# Designing a minibinder for ribosomal protein bL25

The target is bL25, a protein of the large ribosomal subunit, here from Paenibacillaceae. The site spans several β-strands, a neighbouring helix and the surrounding loops.

Target sequence: MKLQLQAELRQTTTRSAIRKLREEKKVPGVVYGKMTEPVSIALDEKALLKALHYPNALIELEAPGLNKLAVIHAVDRDPIHHRILAVDLHQIQLNERVKVHVRIEPIPDPDGKMIPYQMFLHEIHVDCLPGQIPEAIALDLTPIREGKAIFVKDLDIPEGVHVLTRADEVIAAPFHTISEAEPAAETAAEAAE

Starting binder, 63 residues: SELELMKRFFRRELAEDPGNEAARRMLERLEAAGGDDDVDKAEIMREFYRYLIEEEREDERRQ

The predicted pose of the binder on its target:
């Protein structure tokens, strides 16, 4: 997903400038890349909040003298008021691979008849080009209906995406398998090692 | 080095505003760290903004 955010370049970062930004409903931040000097910016709080709904969105920062493609790296929030205090953006290049976490999203059961299961992983760590970052990895629950666990290696990975998470990690398992298989899963894992 | 780029940033902030205590604190920490490839730019910048925000709040309480 690609989003545009208007940014203001800031020459200085003083306390009075920060107070004025907060009064204007803007969030201070920094953009930096590998071997680059940090660039201080300000973003509209409302626009930033909308962008945060898309965790791996490519952010096209637009400002006079700044046209950078970035991803949101970290957000500093006030724990009491949930207000965003500051944001960090990593500058990226479209031709450079990035390492990101991608959500695993179960495919809804069309009949609504699913046996109980437990998810052990909700995301995977992947390496891909920025234009190839999937919004989510769809999880086919068919093995769960057959009483089997689903492993990272069982995922249907889009072309160009390299999974960094171990292939033998468990994503999901039926509750029945978890309950009875805990001693058996230990034995099988030890034998596999 | 990443450390030298961070030091340059804070030195420029101090050159333009010698009273910027947040920038001074961060520069002192970077100079004390000895500097190598382990500099976490994101953590440094977040701490810098936290100092600025905390100082803003203190100024408000005094007013």
């Amino acid at each position: 997903m690609k989003l545009q955010l208007q940014a203001e370049l800031r020459q200085t970062t003083t306390r009075s400038a920060i107070r004025k930004l907060r009064e204007e409903k803007k969030v201070p931040g920094v953009v930096y890349g590998k071997m680059t000097e940090p660039v201080s910016i300000a973003l509209d709080e409302k626009a930033l909040l909308k962008a945060l709904h898309y965790p791996n969105a490519l952010i096209e920062l637009e400002a006079p003298g700044l046209n950078k493609l970035a991803v949101i790296h970290a957000v500093d929030r006030d724990p009491i008021h949930h207000r965003i205090l500051a944001v960090d953006l990593h500058q990226i290049q479209l031709n450079e691979r990035v390492k990101v976490h991608v959500r695993i999203e179960p495919i809804p059961d069309p009949d609504g008849k699913m046996i109980p299961y437990q998810m052990f992983l909700h995301e995977i760590h992947v390496d891909c080009l920025p234009g190839q970052i999937p919004e989510a990895i769809a999880l086919d629950l068919t093995p769960i209906r057959e009483g089997k666990a689903i492993f990272v290696k069982d995922l249907d990975i889009p072309e160009g995406v390299h999974v960094l998470t171990r292939a033998d990690e468990v994503i999901a398992a039926p509750f029945h398998t978890i309950s009875e298989a805990e001693p058996a899963a230990e034995t099988a894992a030890e034998a596999a090692e | 080095s990443e450390l030298e780029l961070m030091k340059r940033f804070f030195r420029r902030e101090l050159a333009e505003d010698p009273g910027n205590e947040a920038a001074r604190r961060m520069l002192e920490r970077l100079e004390a760290a000895g500097g190598d490839d382990d500099v976490d730019k994101a953590e440094i910048m977040r701490e810098f903004y936290r100092y600025l925000i905390e100082e803003e709040r203190e100024d408000e309480r005094r007013q």

All structures and binding outcomes here come from computation, and none has been measured. The starting binder, which has no reliable modelled position on the target, serves as the best design so far.

## The binder's helices and the target's strands

Does N20→F + R50→W + E56→Q make a better, worse or equivalent binder?

Result: A worse binder, as predicted. The mutations put aromatic rings in a binder loop and helix 3, and remove two charges from that helix. Neither version docks reliably, so contacts cannot explain the decline.

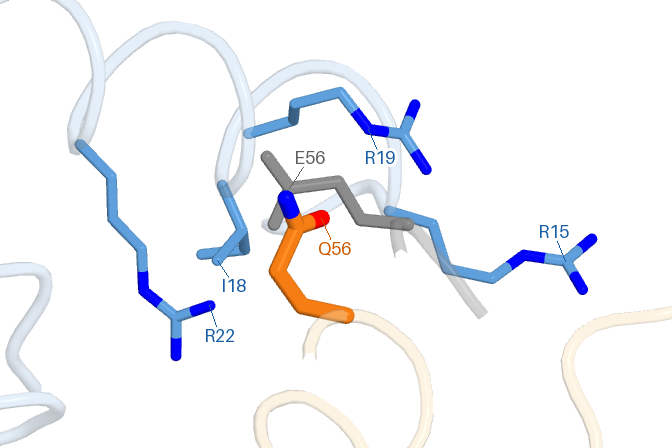
Binder mutation E56→Q, with the old side chain in gray, the new one in orange, and target R15, I18, R19 and R22 in blue. Each close-up shows one of several predicted models, with close polar atoms joined by dashes; a bond that most other predictions lack is treated as absent in the text.

If you tried L5→N + R8→K + K41→M, what would you anticipate for binding?

Result: Essentially no predicted change. Helix 1 loses a hydrophobic side chain and helix 3 gains one, but the binder still has no settled position.

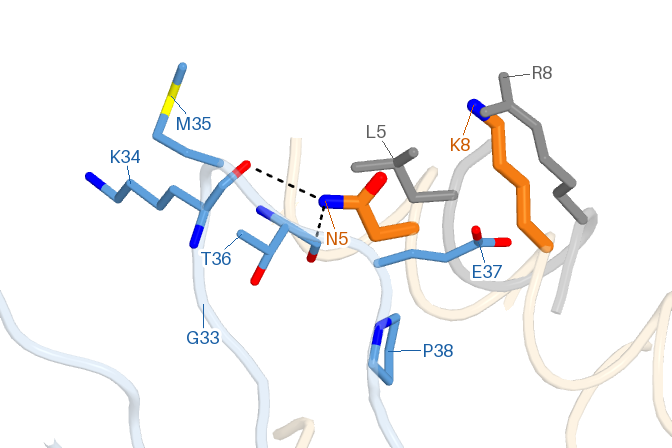
Binder mutations L5→N + R8→K beside target residues G33 to P38.

What does E2→Y + L5→F + M45→F do to affinity?

Result: It lowers the predicted affinity. Three new aromatic rings on helices 1 and 3 add hydrophobic surface without producing a defined interface.

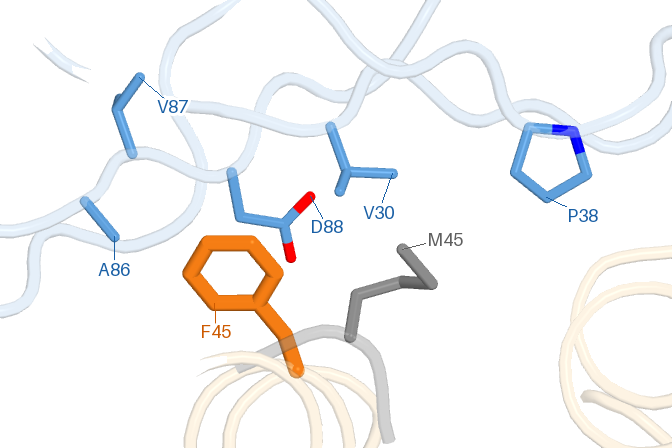
Binder mutation M45→F with target V30, P38 and D88.

Is the F9→N + I53→L mutant better, worse or equivalent?

Result: It is modelled as a worse binder. Helix 1 trades a ring for a small polar group, and a helix 3 side chain changes its branching. Placement remains too uncertain to say why this hurts.

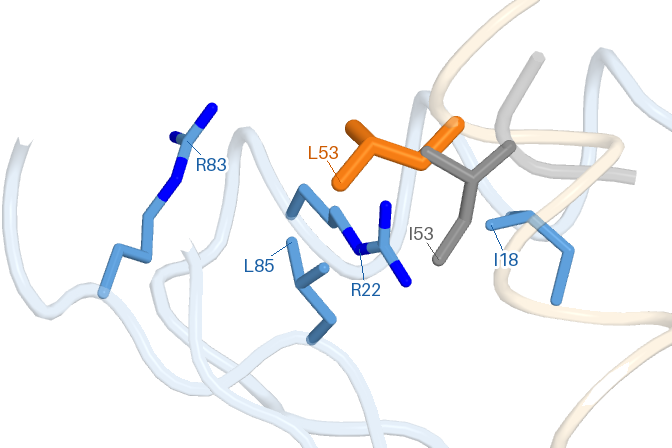
Binder mutation I53→L with target I18, R22, R83 and L85.

What would you expect from Y49→R alone?

Result: A predicted improvement, and the mutation is carried forward. The binder now has a defined position, in which R49 on helix 3 lies against target A86 and forms salt bridges with target D76 and D88. Arginine's broad, positively charged tip can span two carboxylates, which probably anchors the helix as neutral tyrosine cannot.

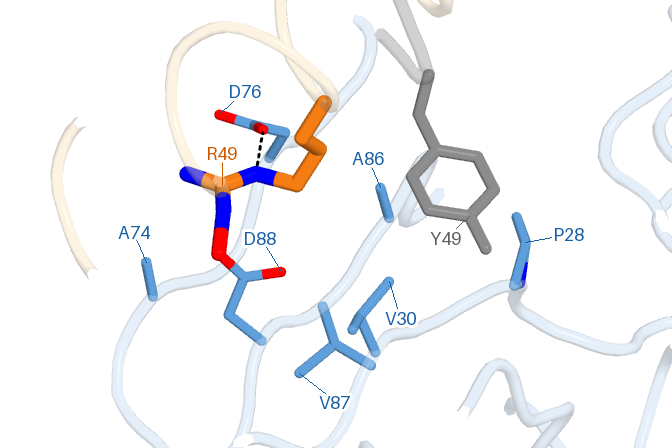
Binder mutation Y49→R with target A74, D76, A86, V87 and D88.

## The target's loops and the edge of its sheet

How does R8→L + F9→Y + K41→I affect affinity?

Result: It leaves the computed affinity about the same, and the mutant is set aside. Binder Y9 keeps the contact with target P38, reaches V30 and hydrogen-bonds to S40. However, binder L8 gives up a salt bridge to target E37, and binder I41 loses the lysine's hydrogen bonds to the target backbone at G33 and T36. The gains and losses may cancel.

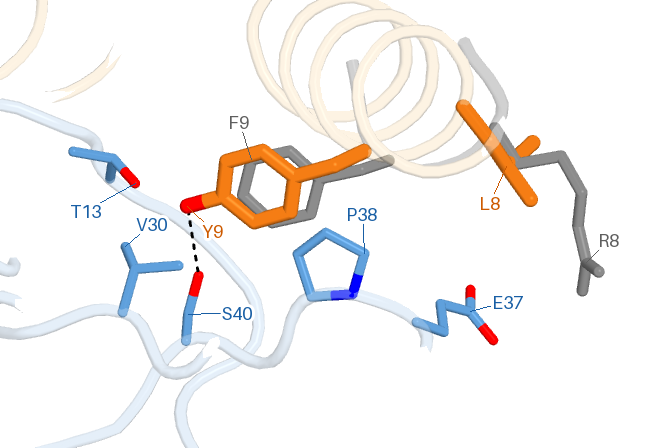
Binder mutations F9→Y + R8→L with target V30, E37, P38 and S40.

Does E16→G + A42→E + D59→E give a better, worse or equivalent binder?

Result: A better binder by prediction, and all three mutations stay. Binder A42 only rests against target Y32, whereas E42 hydrogen-bonds to Y32, H73 and H90, all possible donors for a carboxylate. Binder position 59 switches its salt bridge from target R15 to R19, and position 16 hardly meets the target in either form. E42 is the likeliest contributor, though it is not tested alone.

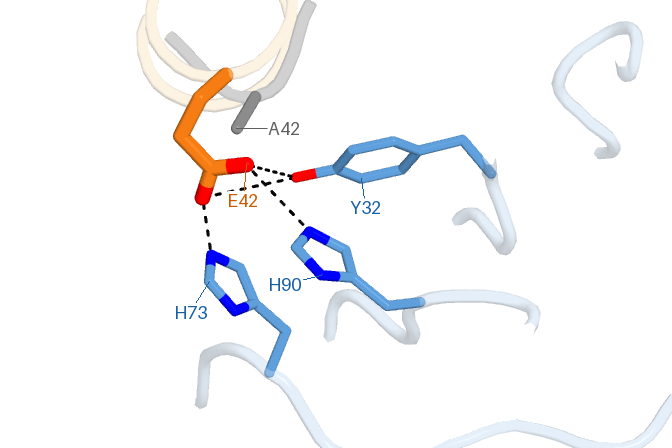
Binder mutation A42→E with target Y32, H73 and H90.

## Where the target's helix meets its sheet

What outcome would you anticipate from E2→D + L5→N + E56→M?

Result: An improvement in modelled binding, making this the best design so far. Binder position 56 gives up a salt bridge with target R22 and instead nestles against I18, P28 and L85, a hydrophobic patch that plausibly suits flexible methionine. On helix 1, D2 gains a hydrogen bond to the backbone of target M35, while N5 stays against target T36 and E37. Either region could contribute.

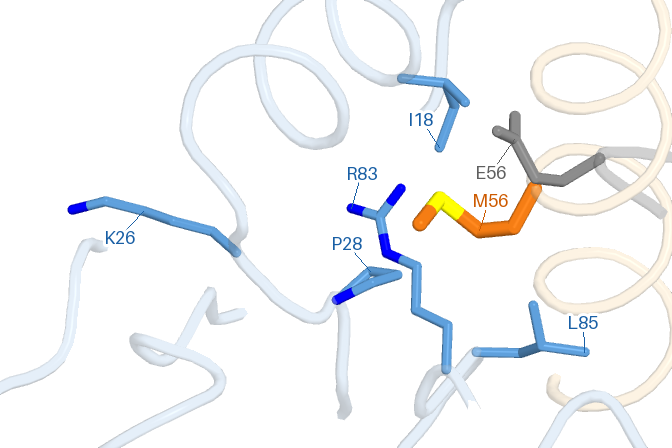
Binder mutation E56→M with target I18, P28 and L85, the old binder superimposed on the new pose.

What does D2→F + E13→A + R49→F do to affinity?

Result: It sharply lowers the predicted affinity, and the binder no longer docks reliably. The replaced residues supply hydrogen bonds to target M35 (from D2) and to target T13 and S40 (from E13), plus both R49 salt bridges. An uncharged ring facing two aspartates is a likely cause, but the other losses may matter too.

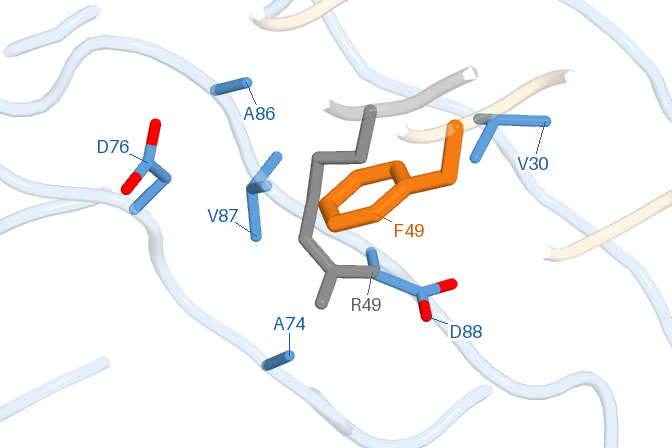
Binder mutation R49→F with target V30, D76, A86 and D88.

Is I53→A + E55→Q better, worse or equivalent?

Result: A better binder is predicted, and both mutations are kept. These helix 3 positions retain their partners: target D76 and L85 for position 53, and target I18 for position 55. Binder R49, meanwhile, gains close contact with target A74, D76 and V87. A smaller residue one turn away may let the arginine settle, although the removal of the charge at 55 could also help.

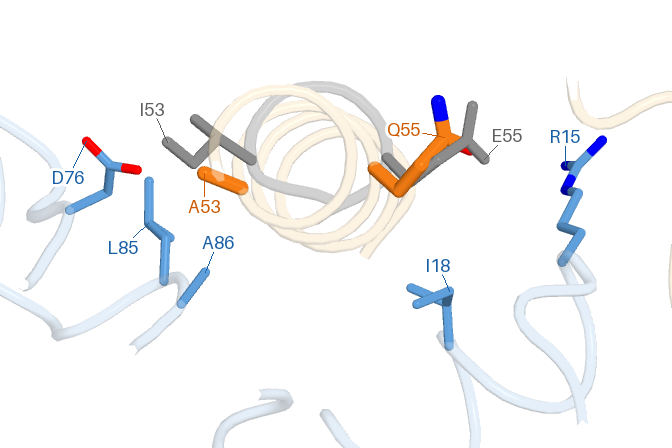
Binder mutations I53→A + E55→Q with target I18, D76 and L85.

If you tried K41→E + R49→K + E60→R, how would binding respond?

Result: A large predicted decline, with no dependable binding position left. In the best design so far, K41 hydrogen-bonds to the backbone of target G33 and E60 pairs with target R22, and this mutant reverses both binder charges. Lysine at 49 stays positive but may bridge two aspartates less well than arginine. These effects cannot be separated here.

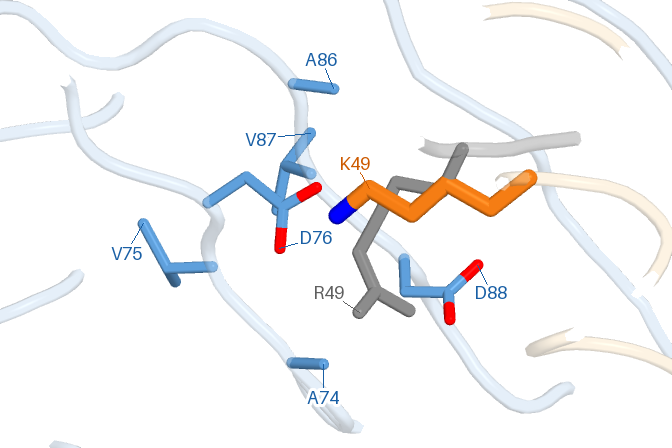
Binder mutation R49→K with target D76, A86 and D88.

How does S1→V + E59→S affect affinity?

Result: It greatly lowers the computed affinity, and the binder's placement becomes uncertain even with R49 present. Binder S1 only grazes target M35, while E59 lies along I18, R19 and R22 of the target's helix. Serine may be too short to replace it, though the contacts do not fully explain so large a drop.

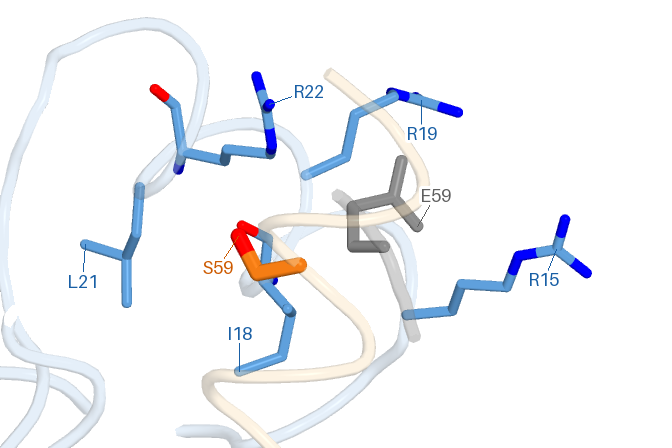
Binder mutation E59→S with target I18, R19 and R22, the mutant superimposed on the earlier design's pose.

## Both ends of the binder's third helix

Does D17→G + E42→A + M56→R make a better, worse or equivalent binder?

Result: A worse binder, according to the model. Binder A42 loses the hydrogen bonds to target Y32, H73 and H90, and G17 in the binder's loop lets go of target T14. Binder R56 hydrogen-bonds to the backbone of target K26 but lacks methionine's contacts with L21 and P28. The new bond apparently does not cover these losses.

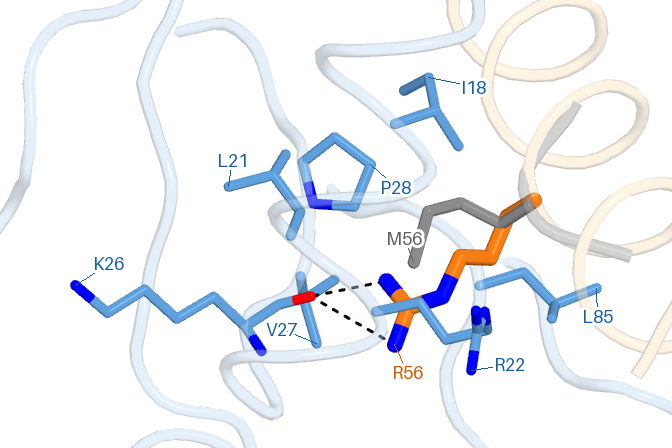
Binder mutation M56→R with target I18, L21, R22, K26, P28 and L85.

What would you expect from E42→K + L52→Y + Q63→W?

Result: A decline in predicted binding. Binder K42 touches target H73 but makes none of glutamate's hydrogen bonds, which may be the main cost. The larger rings add no partners: Y52 meets target T13 and P28 just as leucine does, and W63 at the binder's end finds no lasting contact.

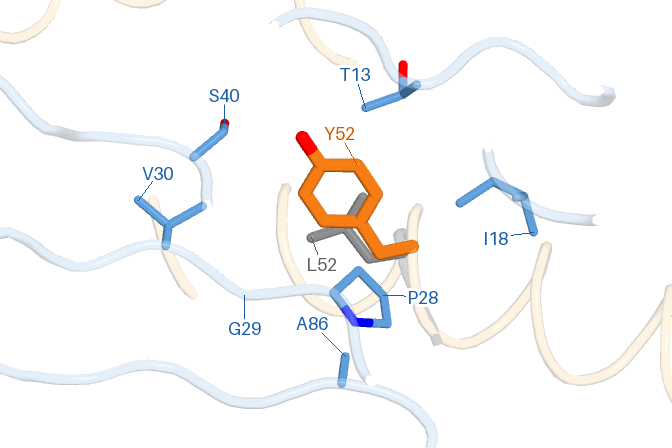
Binder mutation L52→Y with target T13, P28 and V30.

What does E42→Y + R57→M + E60→F do to affinity?

Result: It leaves the predicted affinity essentially unchanged, so the mutations are not kept. Binder Y42 still leans on target Y32 and hydrogen-bonds to H90. Binder F60 loses the salt bridge with target R22 but reaches R83 and L85, and it removes a negative charge near target D78, which binder M57 now touches. Extra packing and less repulsion may offset the lost polar bonds.

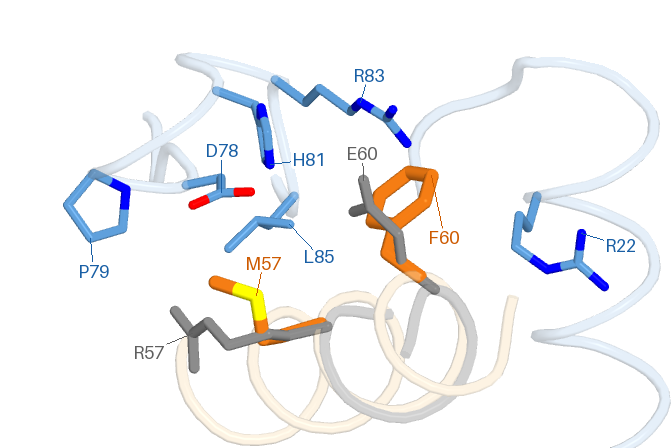
Binder mutations E60→F + R57→M with target R22, D78, R83 and L85.

## The whole interface

The best design overall carries E2→D + L5→N + E16→G + A42→E + Y49→R + I53→A + E55→Q + E56→M + D59→E. It is predicted to bind far better than the start, with a confidently modelled interface.

Final sequence: SDLENMKRFFRRELAGDPGNEAARRMLERLEAAGGDDDVDKEEIMREFRRYLAEQMREEERRQ

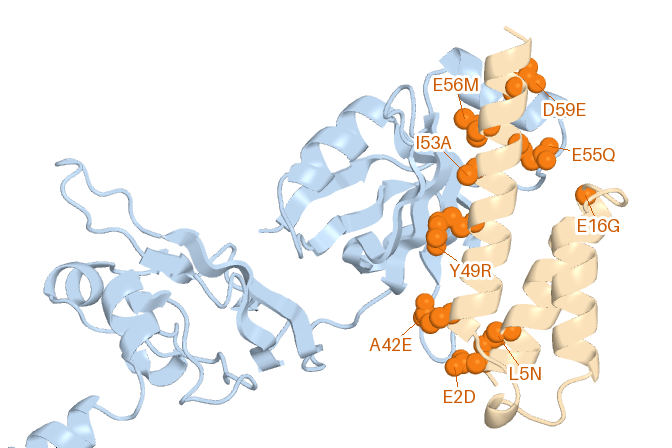
The final complex, with the target in pale blue, the binder in pale orange, and side chains that differ from the start as orange spheres.

The predictions favor a binder that lays helix 3 across the target's strands, with arginine at 49 bridging target D76 and D88. This is the only mutation tested alone, so the other preferences are inferences.

Along that helix, the models favor glutamate at 42 facing target Y32, H73 and H90, with tyrosine tolerated in one combination. They also favor a small residue at 53, a flexible hydrophobic one at 56 against target I18, P28 and L85, and a long side chain such as glutamate at 59 along the target's helix. Helix 1 adds support, with F9 on target V30 and P38 and polar contacts from binder D2, R8, R12 and E13.

The predictions argue against replacing R49, putting alanine or lysine at 42, shortening the side chain at 59 to serine, or adding aromatic bulk where it finds no new partner.